Researcher: The target is RelE, an addiction module toxin from Thermodesulfobacteriota, and the binder is a 63-residue minibinder.
Target: MSQRQLKQSLEYKQKIREYAKNLSKRYRPEIAGVFIKDVGLAQKRISDNNEVGTSVPYIMLGQQVVLRELYFTSGAAKYCIVYDIFDDHLGLVTLWHGTGARAADDLVRLWKR
Starting binder: MKFKSIEDVLEEVERVVERSKNSEEAVREFKKVLKEFKEQGGSSEEIERVIRHFLFLLLQRPN

Folding the sequences together gives this model.
Amino acid sequence: MSQRQLKQSLEYKQKIREYAKNLSKRYRPEIAGVFIKDVGLAQKRISDNNEVGTSVPYIMLGQQVVLRELYFTSGAAKYCIVYDIFDDHLGLVTLWHGTGARAADDLVRLWKR
Amino acid sequence: MKFKSIEDVLEEVERVVERSKNSEEAVREFKKVLKEFKEQGGSSEEIERVIRHFLFLLLQRPN
């Protein structure tokens, strides 16, 4: 059985760059490096155990879709990787900062644009 | 009947994303595909899978 390839959406990549840039500007480049490393470790957790994230319902185009959320800590901040499991790959859909269910609302709000 | 299987729907979704000029157009065209598939009796599970596929493809676009 083939191991699932990990694929990142453009939004996911943009969030990583945005958060790293903000950390570097607010604190210093070393802190952004720690964040990048912590993202990589969280991604490895998902690759090693595809079902590690918690299943969470999202609303998209009037339809409930179930995605997975994996929380991780970097420094004093908590982040959430939103991802999905496909037949032959893992799709990293987005990344957000903070706690709670705002990731679900943000995803729906993006579609309304 | 335009879609004989979920694979046909997924192929059409890929074409919609590829040919659309921007995300707004892609969403409009996808809604038409989704409506047709629902009318042909697509199950809730199949519809969810189609939506998740579209979401991932759309989010790979630069705009």
Which part of the target matters here?

Modeller: A largely nonpolar surface with some polar and charged edges. Target helices supply L10, E11, L110 and W111. Its strands supply K7, Q8, M60, Q63, Q64, V65, V66, L67, D84, I85, G91, L92 and V93, and its loops S9, L61, F86, D87 and H89. Every structure, and every gain, loss or tie discussed here, is a computed estimate, not a measurement. The starting binder has no dependable modelled pose, so its contacts can't be described.

Researcher: Take R52Y + P62K. R52 is in the binder's helix 3 and P62 in its C-terminal loop, with no reliable contacts to list for either. Is this mutant predicted to bind the target better?

Modeller: No, worse. The starting design stays the current lead. The mutant has no trustworthy pose either, so the contacts offer no reason.

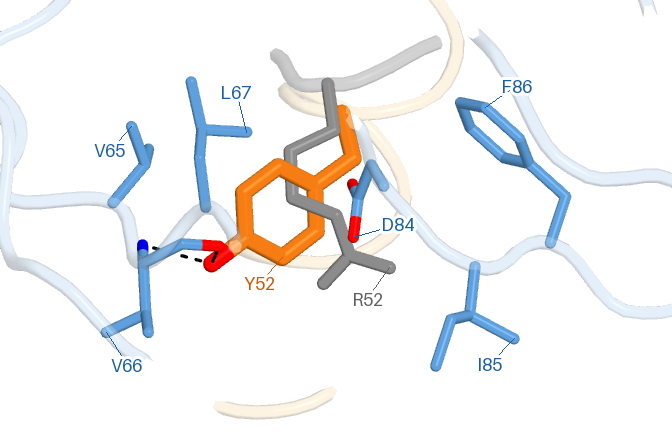
R52Y, with the old side chain in gray, the new one in orange, and target residues including V65, D84 and I85 in blue. The close-ups each come from a single predicted structure, whose polar contacts are dashed; the discussion ignores those that don't recur across predictions.

Researcher: Next is F56W, also in helix 3, where the old phenylalanine has no reliable contacts. Is it predicted to be worse than the current lead?

Modeller: No, it is far better, and it becomes the current lead. A confident pose appears, with W56 against target K7, S9, F86, H89 and G91 and hydrogen-bonded to H89. Tryptophan's larger aromatic surface, plus a ring that can hydrogen-bond, probably suits this mixed pocket.

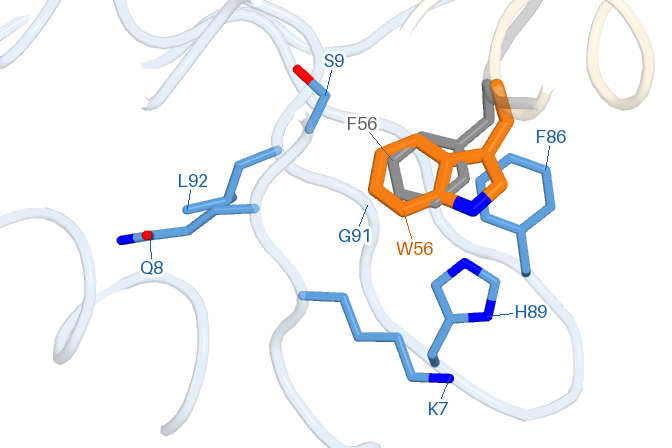
F56W beside target residues K7, S9, F86, H89 and G91.

Researcher: What about I51L + W56K? I51 touches target M60, Q63, V65 and W111, and W56 has the contacts just described. Is this a stronger or weaker predicted binder?

Modeller: Weaker, so the lead stands. The pose shifts. L51 keeps only M60 and V65, while K56 keeps F86 and H89 and gains a salt bridge with target D87. That new charge pairing apparently doesn't repay the lost aromatic surface, though the two mutations can't be separated.

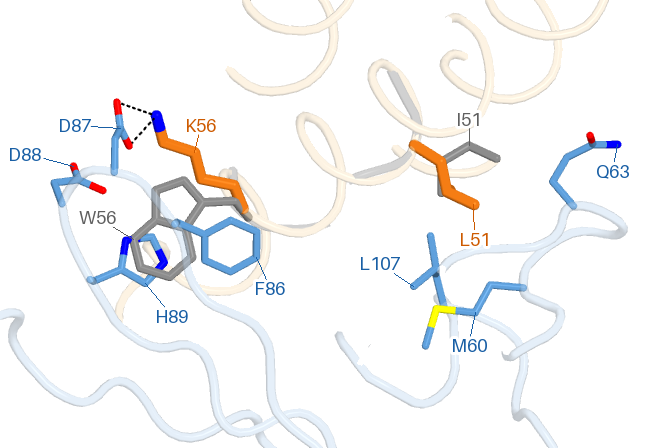
W56K and I51L, with the old binder laid onto the new pose, near target residues M60, Q63, F86, D87 and H89.

Researcher: Now K31Y + R52F. In helix 2, K31 touches target L61 and its side chain hydrogen-bonds to the backbone of R113. R52 lies on V65 and D84, with a salt bridge to D84 and a hydrogen bond to the backbone of I85. Does the model expect better binding?

Modeller: No, far worse, and the lead is unchanged. The confident pose disappears. Phenylalanine can't form the salt bridge to D84, which may contribute, but K31Y changes at the same time.

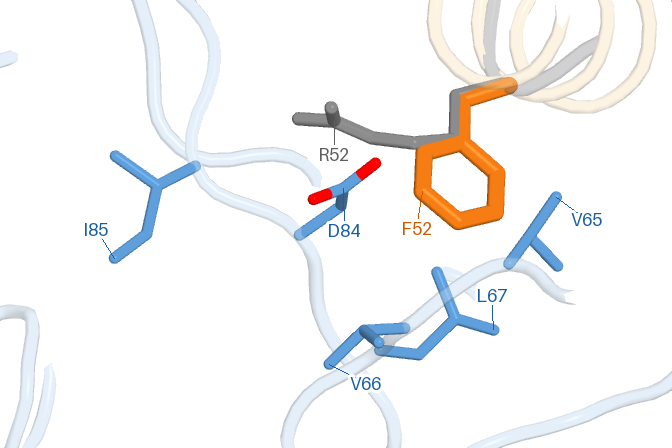
R52F, laid onto the earlier design's pose, near target residues V65, D84 and I85.

Researcher: And L34Y + R52E? L34, in helix 2, rests on target L61, and R52 is as before. Is this mutant predicted to be worse than the current lead?

Modeller: Yes, it is worse, and the lead stays. Y34 still meets L61 and adds a hydrogen bond to its backbone. E52 keeps V65 but sits close to D84, another negative charge. That repulsion is a likely cost, though the pair doesn't prove it.

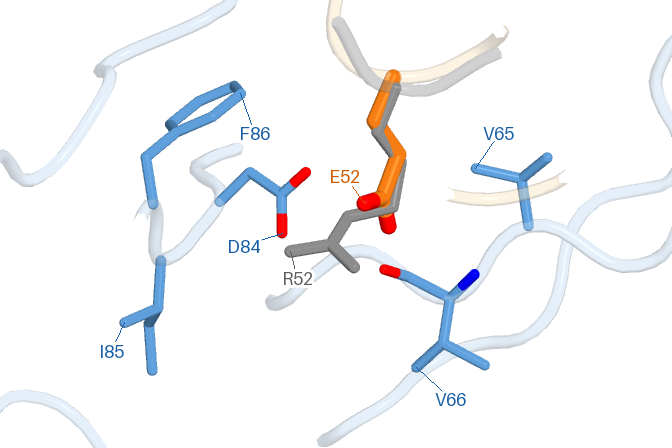
R52E near target residues V65, D84 and I85.

Researcher: Q60N is a single mutation near the end of helix 3, where Q60 touches target S9. Stronger or weaker, by prediction?

Modeller: Neither; it is about on par, so the lead is kept. N60 still touches S9 and its side chain gains a hydrogen bond to the backbone of L10, while binder L34 loses its contact with L61. The two changes may roughly cancel.

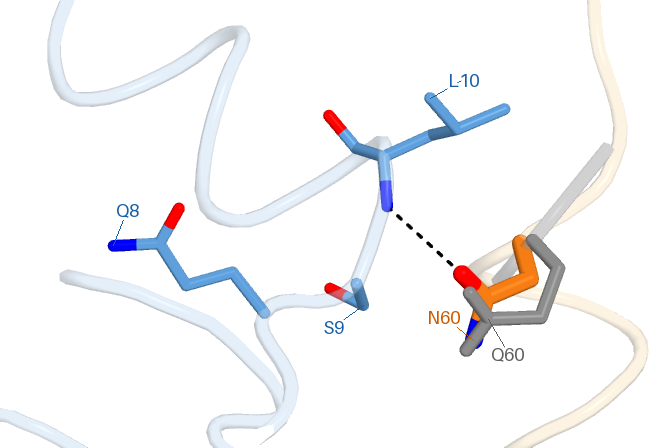
Q60N near target residues Q8, S9 and L10.

Researcher: Consider W56Y + P62N. W56 has its contacts with K7, S9, F86, H89 and G91, and P62 touches target L10. Is better binding predicted?

Modeller: No, far worse, and the lead remains. The pose shifts. Y56 keeps F86 and H89 and gains contact and a hydrogen bond with target D88, but loses K7, S9 and G91. N62 still touches L10. Tyrosine is aromatic but smaller than tryptophan, which may explain part of the loss.

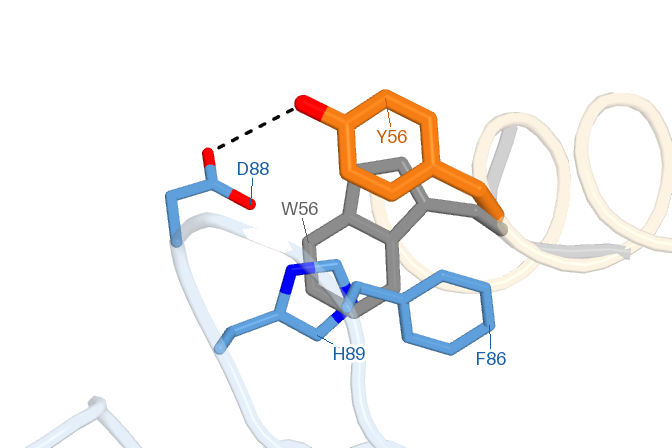
W56Y, with the old binder laid onto the new pose, near target residues F86, D88 and H89.

Researcher: E48S + Q60N brings Q60N back with a partner. E48, in helix 3, touches target V65 and its side chain hydrogen-bonds to the backbone of V66; Q60 touches S9. Is this mutant predicted to be worse?

Modeller: No, it is better, and it becomes the current lead. S48 makes only light contact with Q63, Q64 and V65, N60 stays on S9, and W56 reaches V93 as well. Q60N alone came out level, so the gain probably depends on E48S, alone or in combination. The contacts don't show why, since E48S gives some up.

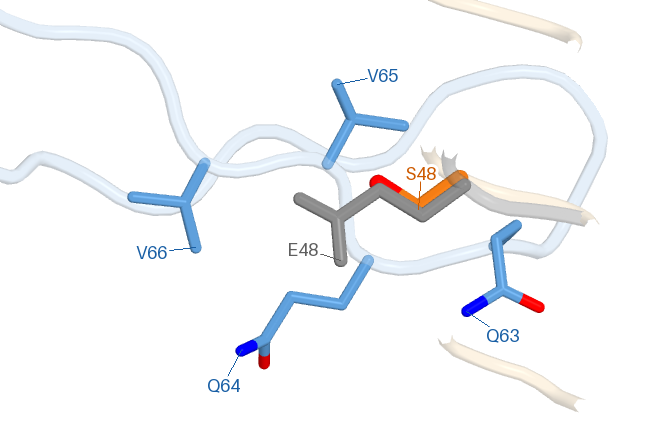
E48S near target residues Q63, Q64, V65 and V66.

Researcher: Now K31M. In this lead, K31 only grazes target L61 and R113. Is the mutant a stronger or weaker predicted binder?

Modeller: Weaker, so the lead stands. M31 settles more firmly on L61, yet W56 and L59 of the binder both lose V93. Better local contact doesn't bring a better result, and the contacts at position 31 don't explain why.

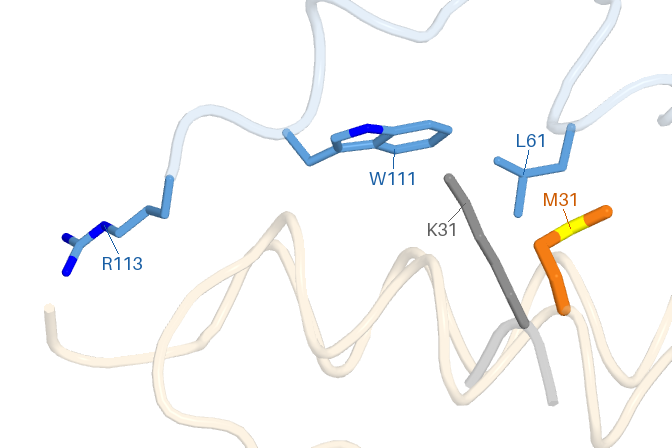
K31M near target residues L61, W111 and R113.

Researcher: What of R52L + W56L? R52 now touches V65, L67 and D84 and keeps its salt bridge to D84. W56 touches K7, Q8, S9, F86, H89, G91, L92 and V93, with its hydrogen bond to H89. Is better binding predicted?

Modeller: No, far worse; the lead is unchanged and the mutant has no dependable pose. Leucine can form neither the salt bridge to D84 nor the hydrogen bond to H89, a plausible double loss.

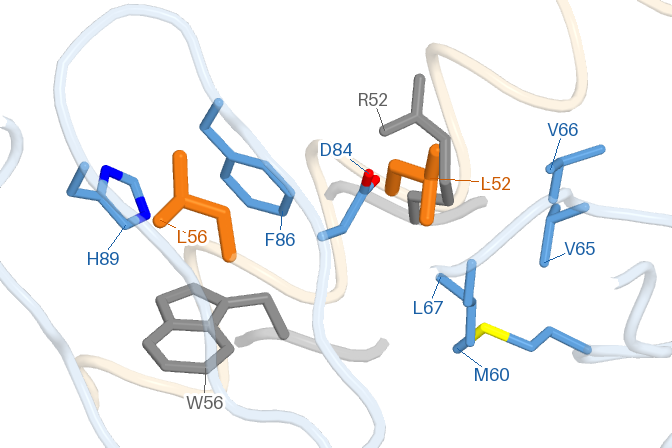
W56L and R52L near target residues V65, L67, D84, F86 and H89.

Researcher: F54Y + W56I keeps R52. F54, in helix 3, lies on target W111, and W56 is as just described. Is it predicted to be worse than the current lead?

Modeller: Yes, far worse, and the lead stays. Again no reliable pose survives. Isoleucine is neither aromatic nor able to hydrogen-bond through its side chain, which probably hurts at position 56, but F54Y may share the blame.

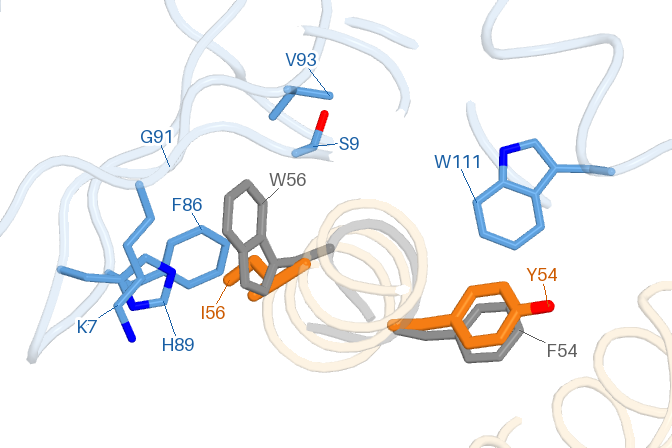
W56I and F54Y, laid onto the earlier design's pose, near target residues K7, F86, H89, V93 and W111.

Researcher: Then L55M + L59Q, both in helix 3. L55 touches target M60 and W111. L59 touches E11, V93 and L110, and its backbone bonds to the backbones of L10 and E11. Stronger or weaker, by prediction?

Modeller: Far weaker, and the lead is kept. M55 touches M60, L67, V93 and W111. Q59 keeps E11 and V93 but loses L110 and the backbone bond to L10. Polar glutamine is probably a poor replacement for leucine beside V93, though the pair leaves this unproven.

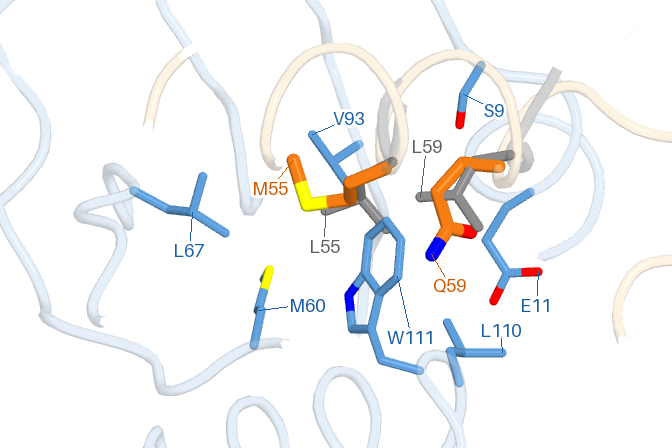
L59Q and L55M near target residues E11, M60, L67, V93, L110 and W111.

Researcher: K31L puts another nonpolar side chain where K31 grazes L61 and R113. Is it expected to bind better?

Modeller: No, worse, and the lead stands. L31 rests on L61, much as M31 did. Both mutations remove the positive charge, which may matter, but no contact shows what that charge does.

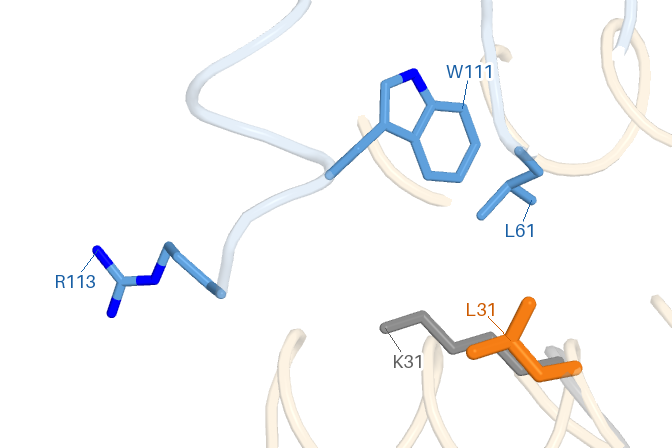
K31L near target residues L61, W111 and R113.

Researcher: W56F + N60R restores the original phenylalanine. W56 has its full set of contacts from K7 to V93, and N60 touches S9. Is the mutant predicted to be worse?

Modeller: Yes, far worse, so the lead remains. The confident pose is lost. Phenylalanine is aromatic but smaller, and can't replace the side-chain hydrogen bond to H89. N60R may also contribute.

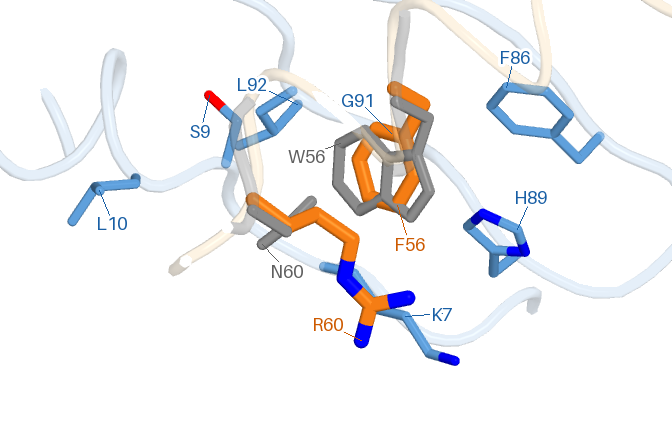
W56F and N60R near target residues K7, S9, L10, F86, H89 and G91.

Researcher: S23K + I47V comes next. S23, in helix 2, has no lasting contact with the target, and I47, in helix 3, touches Q63. Stronger or weaker, by prediction?

Modeller: Stronger, and it becomes the current lead. K23 still has no lasting contact and V47 still touches Q63. The contacts don't explain the gain or divide it between the mutations.

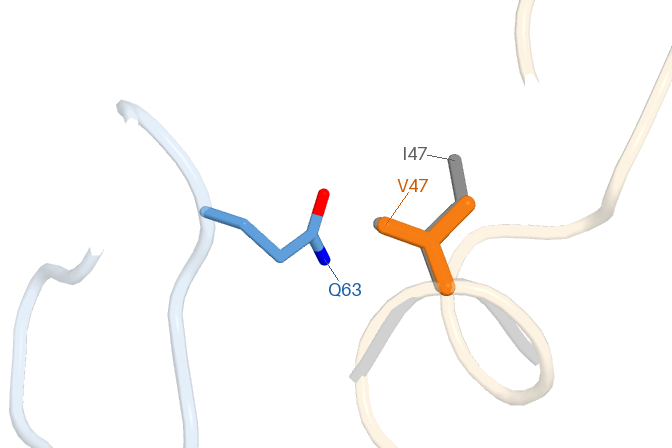
I47V near target residue Q63.

Researcher: Now K31E + F54Y. K31 rests on target L61 and F54 on W111. Does the model favor this mutant for binding?

Modeller: No, it comes out worse, and the lead stays. E31 still touches L61, but Y54 loses lasting contact with the target. Binder S44 also loses a hydrogen bond to Q63, and P62 its contact with L10. Tyrosine's added polar group may suit the W111 contact poorly, but the charge reversal at 31 is a rival explanation.

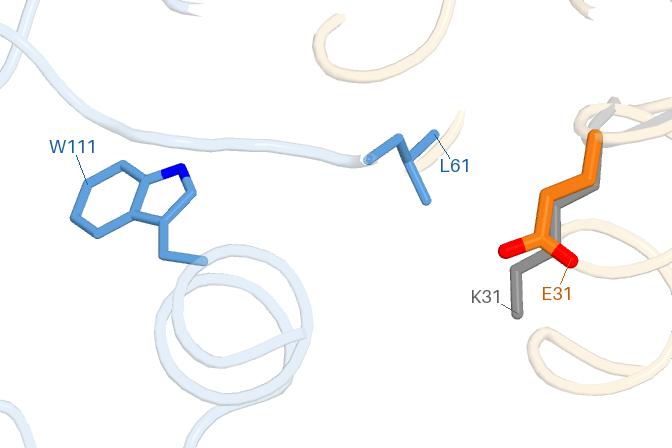
K31E near target residues L61 and W111.

Researcher: I51E + L55E puts two acids in helix 3. I51 touches M60, Q63, V65 and W111; L55 touches M60, V93 and W111. Is it predicted to be worse than the current lead?

Modeller: Yes, far worse, and the lead is unchanged. No dependable pose remains. Burying negative charges against mostly nonpolar residues is the likely problem.

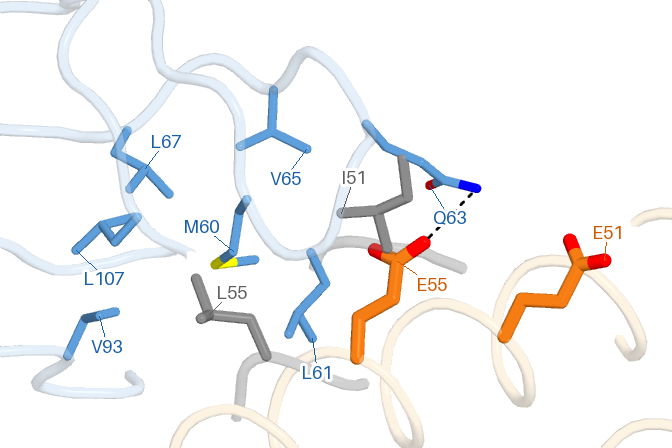
L55E and I51E near target residues M60, Q63, V65, L67 and V93.

Researcher: And S48A + L59V? S48 lightly touches Q63, Q64 and V65. L59 touches E11 and V93, with backbone bonds to L10 and E11. Stronger or weaker, by prediction?

Modeller: Stronger, and it becomes the current lead. A48 keeps the light contacts. V59 keeps E11, V93 and both backbone bonds, and adds S9. Elsewhere, S44 loses a hydrogen bond to Q63 and R49 a salt bridge with D87. V59 preserves the nonpolar contact, but the contacts don't clearly explain the gain.

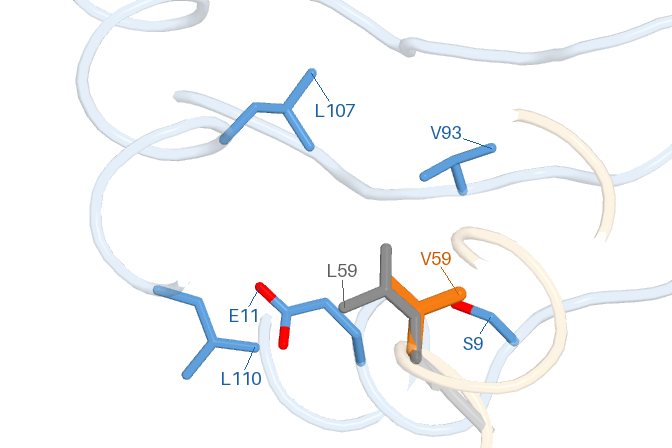
L59V near target residues S9, E11, V93 and L110.

Researcher: F30M + L34F changes two helix 2 residues. F30 touches target L61 and W111, and L34 touches L61. Is better binding predicted?

Modeller: No, worse, so the lead stands. M30 and F34 both keep L61, but M30 loses W111, as does binder F54. Losing aromatic contact with W111 may be the cost, though the pair can't be split.

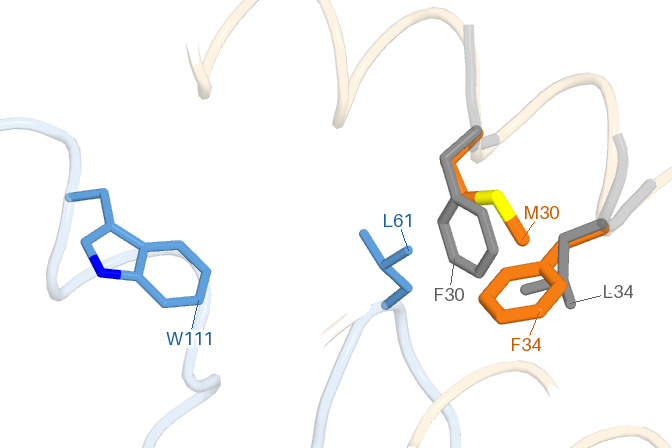
F30M and L34F near target residues L61 and W111.

Researcher: Which design finishes best?

Modeller: The S48A + L59V mutant, predicted to be far better than the start. It carries S23K, I47V, E48A, F56W, L59V and Q60N, and its modelled interface is confident.
Final binder: MKFKSIEDVLEEVERVVERSKNKEEAVREFKKVLKEFKEQGGSSEEVARVIRHFLWLLVNRPN

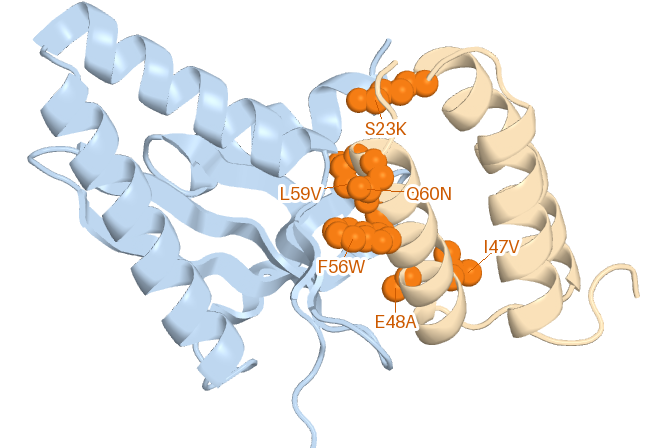
The whole final complex, target in pale blue and binder in pale orange, with side chains that differ from the start as orange spheres.

Researcher: So what does this target want from a binder?

Modeller: The predictions favor a helix 3 that carries most of the interface. Position 56 wants tryptophan, which fills the area around K7, S9, F86, H89, G91 and V93 and bonds to H89. Lysine, tyrosine, leucine, isoleucine and phenylalanine all fare worse there, though always alongside a second mutation. Position 52 favors arginine, paired with D84; avoid glutamate, and probably nonpolar replacements, with the same caution about pairs.

Positions 51 and 55 favor nonpolar side chains facing M60, with V65 near 51 and V93 near 55; two acids together are strongly disfavored. Position 59 suits leucine or valine, while glutamine looks risky. At 54, phenylalanine against W111 is the safer choice. Small residues do well at 48, and asparagine is acceptable at 60.

In helix 2, F30 and L34 cover L61, and F30 also reaches W111, so keep them. Keep K31 too: methionine and leucine are each worse on their own, even though they touch L61. That is the broader lesson: extra contact at one position doesn't guarantee a better predicted binder.